# Exploring a nanobody's interface with a CdiI immunity protein

The target is a CdiI immunity protein domain-containing protein from Erwiniaceae.

Target sequence: MHNQQLNHLMGAYFNQDYYLSGETIEEVMQTYLDCEASDTIQALIEECAEFVKKVDAENVFYELYRYDFKPERWGLTSVAFLKLISGLASAFLSKGGINQ

Starting nanobody, numbered sequentially rather than by an antibody scheme: QVQLVESGGGLVQAGGSLRLSCAASGRTDNIIIMAWFRQAPGKEREFVAAVYYGGLTDYADSVKGRFTISRDNAKNTVFLQMNSLKPEDTAVYYCAADGGTYNVRTASAYDYWGQGTQVTVSS

All structures and binding changes described here are computed predictions, not laboratory observations.

## Trial 1: Y53W

Is the Y53W variant a weaker or stronger partner for the target?

Prediction: Much weaker. In the starting design, our first template, binder Tyr53 in CDR2 lies against target Gly87, Ser90, Ala91 and Ser94, hydrogen-bonding to Ser94. The variant has no reliable placement, perhaps because tryptophan is too bulky for this close fit and lacks tyrosine's hydroxyl.

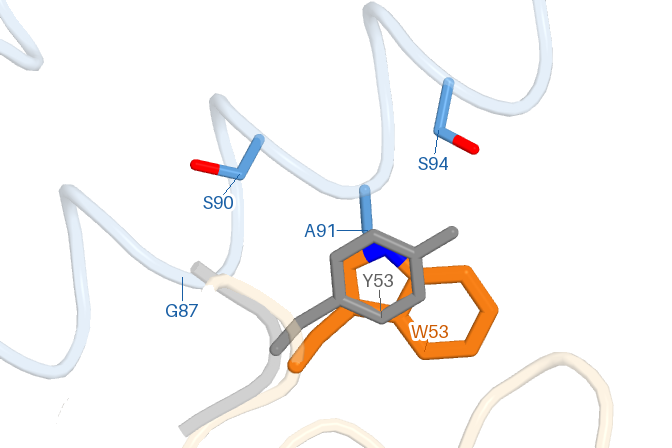
Y53W, with the old side chain gray, the new one orange, and target Gly87, Ser90, Ala91 and Ser94 blue. Throughout, dashed lines are the polar contacts of just the one model drawn; the text follows the consensus of the predictions, so the two can differ.

## Trial 2: Y52H

Is the Y52H version a better binder than the template?

Prediction: No, it is far poorer. Binder Tyr52 in CDR2 rests on target Lys83 and Leu84. Histidine's smaller, more polar ring may cover their hydrocarbon portions less well, and the variant's position becomes uncertain.

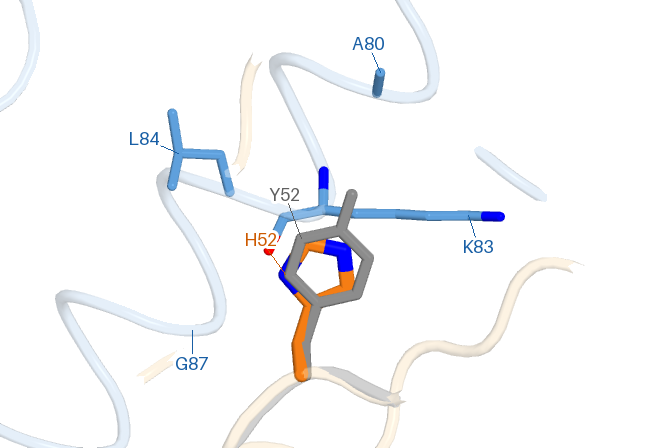
Y52H overlaid on the template's pose, near target Lys83 and Leu84.

## Trial 3: I32T

In what direction, if any, would I32T move binding?

Prediction: Sharply downward. Binder Ile32 in CDR1 sits against target Gly87 and Leu88. Threonine brings a shorter side chain and a hydroxyl to this nonpolar patch, which may be why no convincing complex emerges.

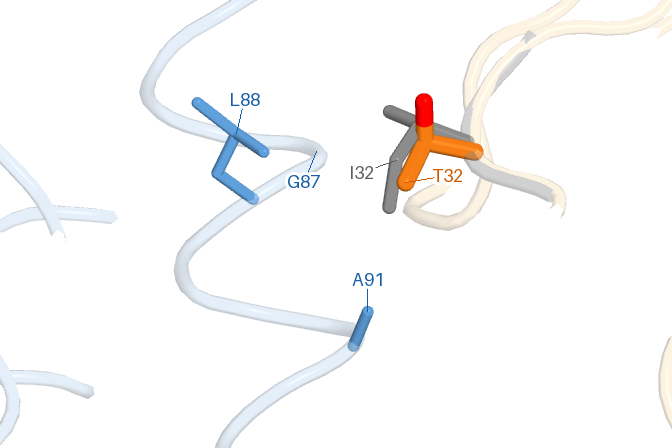
I32T overlaid on the template's pose, near target Gly87, Leu88 and Ala91.

## Trial 4: L56Q

Does the L56Q variant hold onto the target as well as the template does?

Prediction: No, it holds on far less well. Binder Leu56 in CDR2 leans on target Lys83, whereas the glutamine variant cannot be placed reliably. Lysine has a long hydrocarbon stem beneath its charge, which probably suits a nonpolar neighbor.

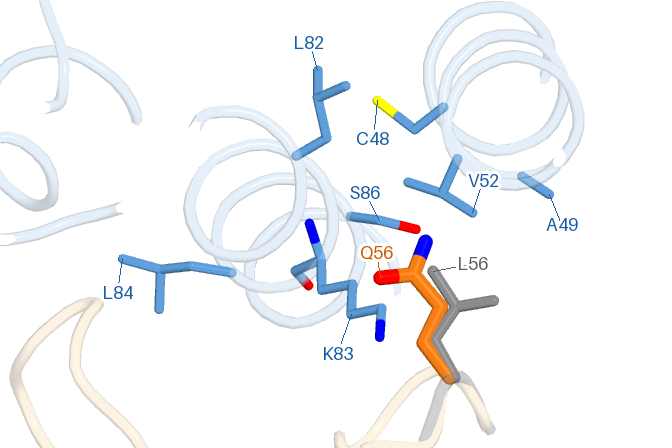
L56Q overlaid on the template's pose, near target Ala49, Val52 and Lys83.

## Trial 5: Y102F

Relative to the template, is the Y102F variant a tighter or looser binder?

Prediction: Much looser. Binder Tyr102 in CDR3 contacts target Ile25 and Trp74. Phenylalanine removes only the hydroxyl, yet leaves the binding arrangement in doubt. The hydroxyl seems important, though these packing contacts do not show why.

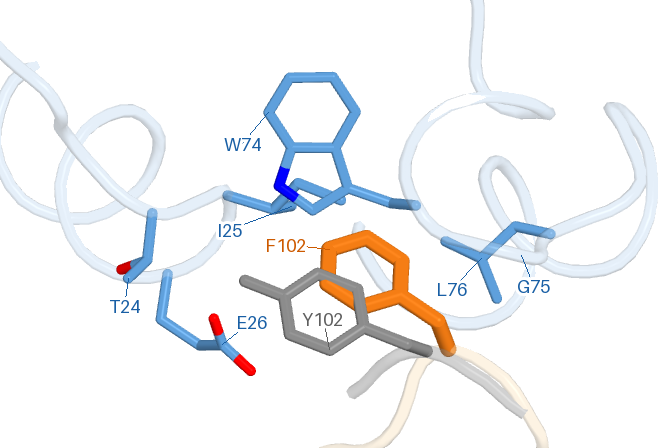
Y102F overlaid on the template's pose, near target Ile25, Glu26 and Trp74.

## Trial 6: D29S

Does D29S make the nanobody a weaker or stronger partner?

Prediction: Far weaker, it appears. Binder Asp29 in CDR1 only grazes target Lys95, yet the serine variant has no dependable placement. Lost charge attraction might contribute, but so slight a contact explains little.

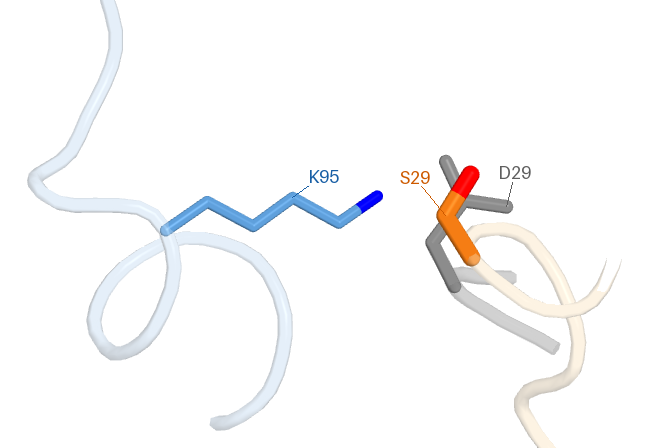
D29S beside target Lys95.

## Trial 7: Y52D

Does Y52D give a better binder than the template?

Prediction: No, a much poorer one. Aspartate at binder position 52 could in principle pair with target Lys83, but no credible complex results. Charge apparently cannot replace the broad surface that tyrosine lays over Lys83 and Leu84.

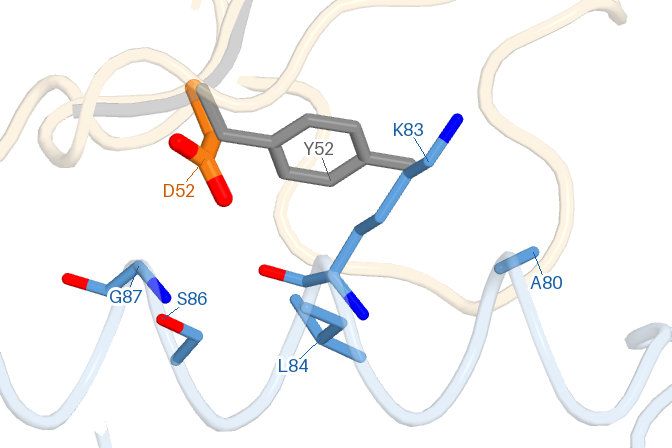
Y52D overlaid on the template's pose, near target Lys83 and Leu84.

## Trial 8: D58G

Which way, if at all, would D58G shift binding?

Prediction: Steeply downward. Binder Asp58 in CDR2 just brushes target Lys83, and with glycine the nanobody's position is unresolved. That light contact hardly accounts for the drop, so aspartate may help through its charge or by supporting CDR2's shape.

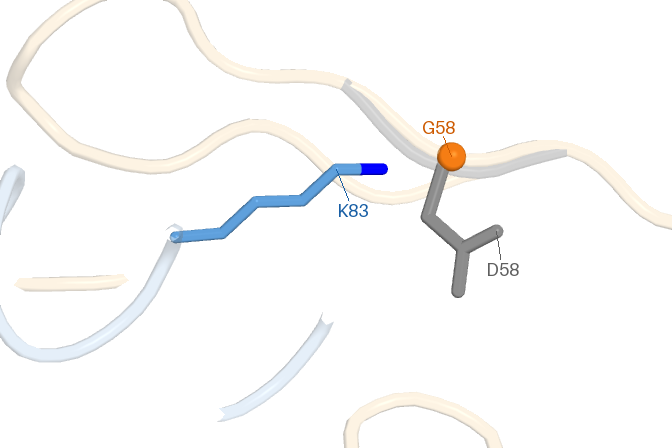
D58G overlaid on the template's pose, near target Lys83.

## Trial 9: D111S

Does the D111S variant grip the target as well as the template does?

Prediction: Yes, and even better. Neither aspartate nor serine at binder position 111 in CDR3 touches the target consistently. However, binder Tyr102 gains a hydrogen bond to the backbone of target Ile25 and packing against target Leu76, suggesting that the loop settles differently. D111S joins the template.

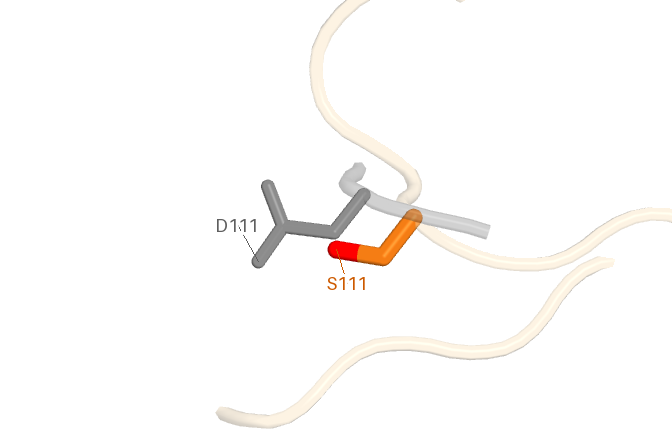
D111S, with no target residue close enough to draw.

## Trial 10: T101V

Is the T101V variant a tighter or looser binder than the new template?

Prediction: Looser. Binder Thr101 in CDR3 contacts target Glu26 and Leu84 in the starting design, but has no lasting target contact once D111S is present. Valine, with a methyl replacing the hydroxyl, merely skims Leu84. The contacts do not explain the loss, although the hydroxyl may help organize the loop.

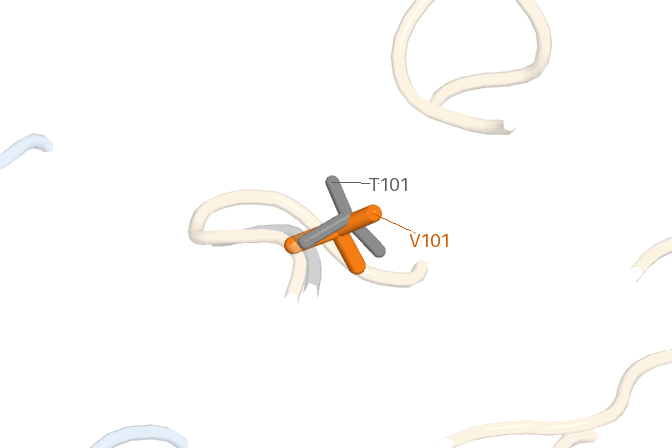
T101V, with no target residue close enough to draw.

## Trial 11: Y53W

With D111S in place, is the Y53W variant a weaker or stronger partner?

Prediction: Much weaker again. The template's Tyr53 still covers target Gly87, Ser90, Ala91 and Ser94, with its hydrogen bond to Ser94, while tryptophan yields no trustworthy arrangement. The same result in two backgrounds suggests a local mismatch.

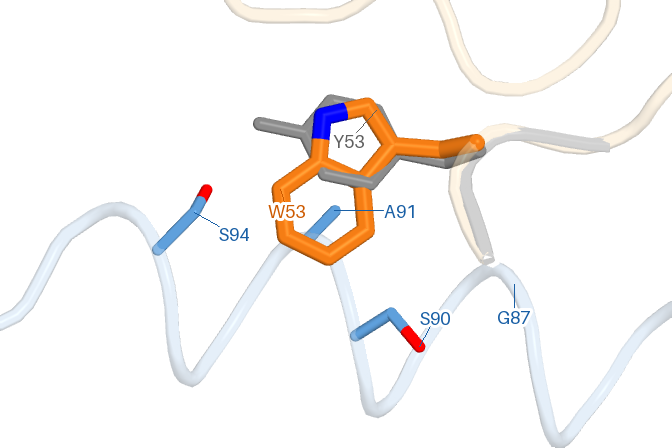
Y53W overlaid on the template's pose, near target Gly87, Ser90, Ala91 and Ser94.

## Trial 12: Y102R

Is the Y102R version a better binder than the template?

Prediction: No, it is far poorer. Binder Tyr102 now nestles against target Ile25, Glu26, Trp74, Leu76 and Leu84, hydrogen-bonding to Glu26 and the Ile25 backbone. Arginine might attract Glu26, but the variant finds no clear fit. A flexible, charged chain probably suits these largely hydrophobic surroundings poorly.

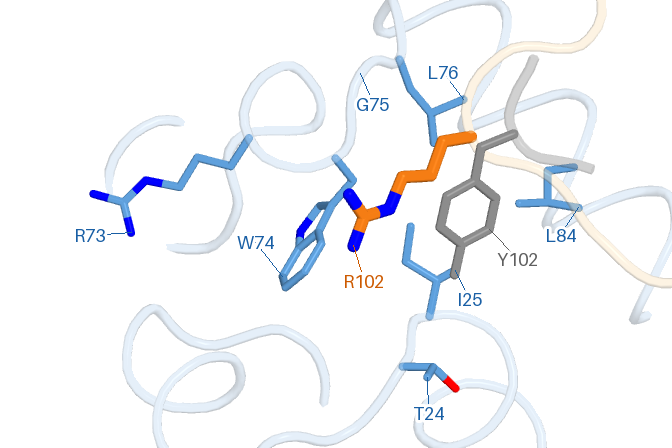
Y102R beside target Ile25, Trp74, Leu76 and Leu84.

## Trial 13: D58A

In what direction, if any, would D58A move binding?

Prediction: Far downward. The template's Asp58 makes only glancing contact with target Lys83, yet alanine leaves the complex uncertain. Since alanine fares like glycine, added backbone flexibility is unlikely to be the whole story. Both remove the carboxylate, a more plausible common cause.

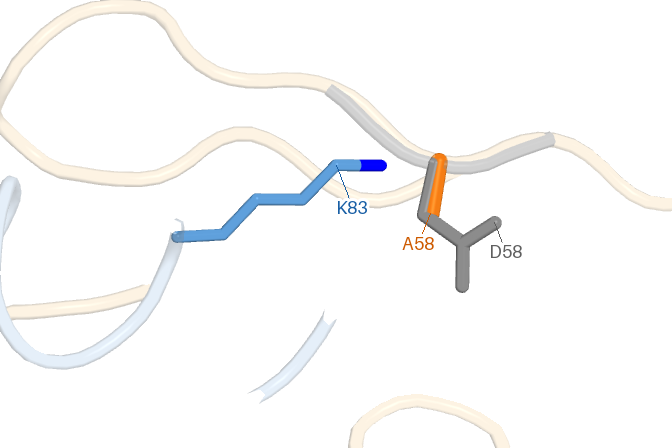
D58A overlaid on the template's pose, near target Lys83.

## Trial 14: G99P

Does the G99P variant hold onto the target as well as the template does?

Prediction: Yes, and better still. Binder position 99 in CDR3 makes no persistent target contact as either glycine or proline, so direct contacts do not explain the gain. Proline restricts the backbone and may steady the loop in a useful shape. G99P joins D111S in the template.

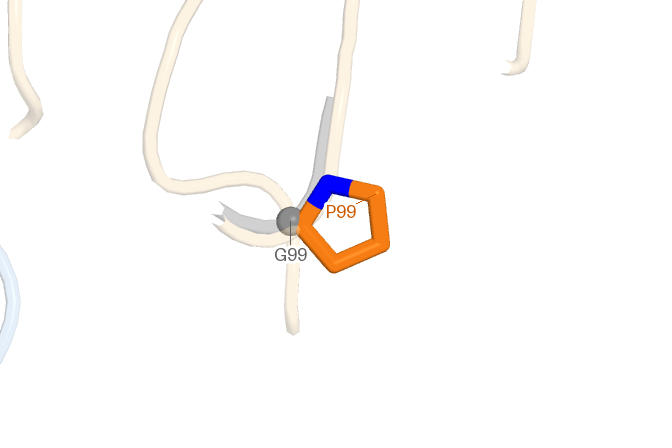
G99P, with no target residue close enough to draw.

## Trial 15: Y52Q

Relative to this template, is the Y52Q variant a tighter or looser binder?

Prediction: Much looser. Binder Tyr52 still lies over target Lys83 and Leu84, but the glutamine variant has no well-defined position. Glutamine can form hydrogen bonds, so that ability alone seems insufficient without the ring.

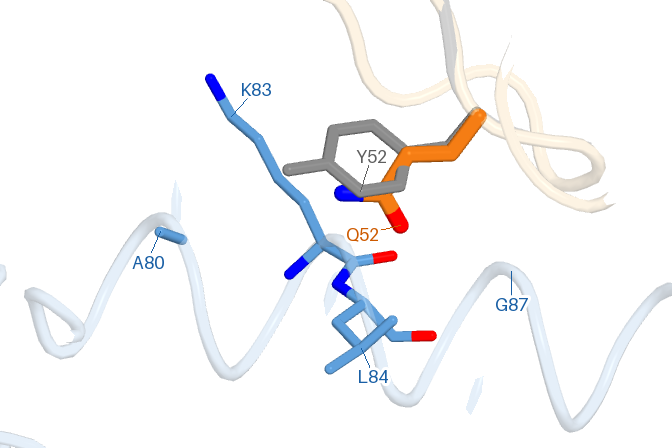
Y52Q overlaid on the template's pose, near target Lys83 and Leu84.

## Trial 16: I32S

Is the I32S variant a weaker or stronger partner for the target?

Prediction: Far weaker, it appears. Binder Ile32 covers target Gly87 and Leu88, whereas serine gives no convincing complex. As with threonine, a small polar side chain probably cannot fill the space above the glycine or complement the leucine.

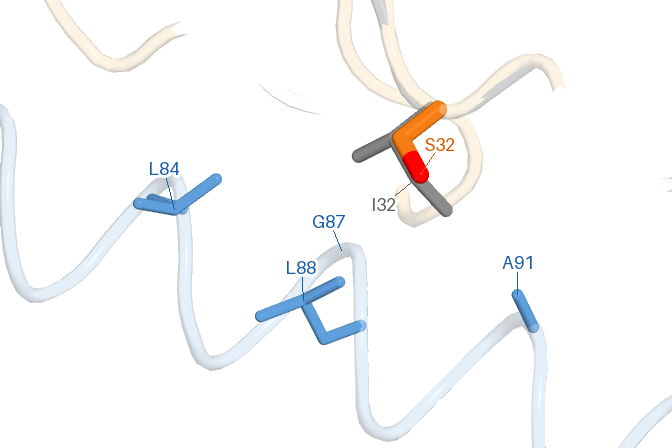
I32S overlaid on the template's pose, near target Gly87 and Leu88.

## Trial 17: Y52L

Does Y52L give a better binder than the template?

Prediction: No, a much poorer one. Leucine is hydrophobic, yet when it replaces binder Tyr52 opposite target Lys83 and Leu84, the nanobody cannot be positioned reliably. Together with histidine, aspartate and glutamine, it suggests a need for tyrosine's large, flat ring, possibly with its hydroxyl.

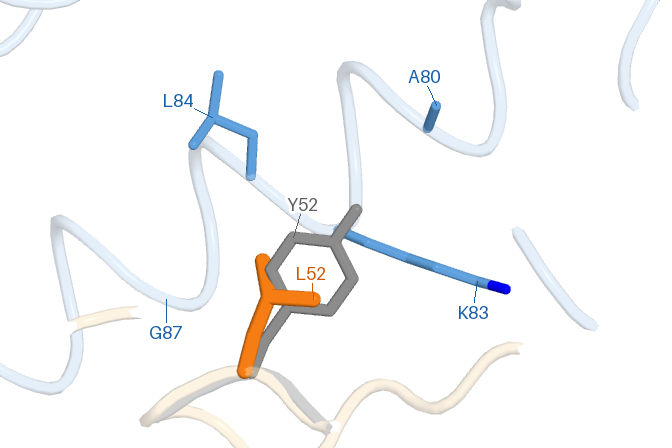
Y52L overlaid on the template's pose, near target Lys83 and Leu84.

## The design with G99P and D111S

The best design carries G99P and D111S. It is predicted to bind far better than the starting nanobody, with moderate confidence in the modelled interface.

Final sequence: QVQLVESGGGLVQAGGSLRLSCAASGRTDNIIIMAWFRQAPGKEREFVAAVYYGGLTDYADSVKGRFTISRDNAKNTVFLQMNSLKPEDTAVYYCAADPGTYNVRTASAYSYWGQGTQVTVSS

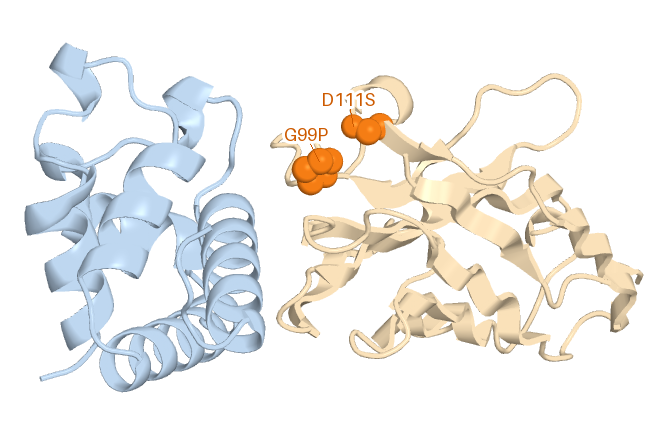
The whole final complex, with the target pale blue, the binder pale orange, and the G99P and D111S side chains as orange spheres.

## What this target wants from a binder

The predictions favor aromatic and nonpolar side chains along the target helix that includes Lys83 through Ser94. Binder Tyr52 covers target Lys83 and Leu84, while binder Ile32 meets target Gly87 and Leu88. Binder Tyr53 fits over the helix's small residues and hydrogen-bonds to Ser94. In the final model, binder Leu56 touches target Ala49, Val52 and Lys83, and binder Asp29 and Thr57 make backbone hydrogen bonds with target Lys95 and Lys83, respectively.

At the patch formed by target Ile25, Glu26, Trp74, Leu76 and Leu84, the predictions favor tyrosine at binder position 102, which combines packing with hydrogen bonding.

On the binder, they argue against smaller side chains at 52, polar replacements at 32 and 56, tryptophan at 53, valine at 101, and phenylalanine or arginine at 102. They also favor keeping Asp29 and Asp58, each near a target lysine. Both predicted gains come from CDR3 residues without stable target contacts, Pro99 and Ser111, so the favored approach is to preserve the contacting side chains and adjust the loop around Tyr102.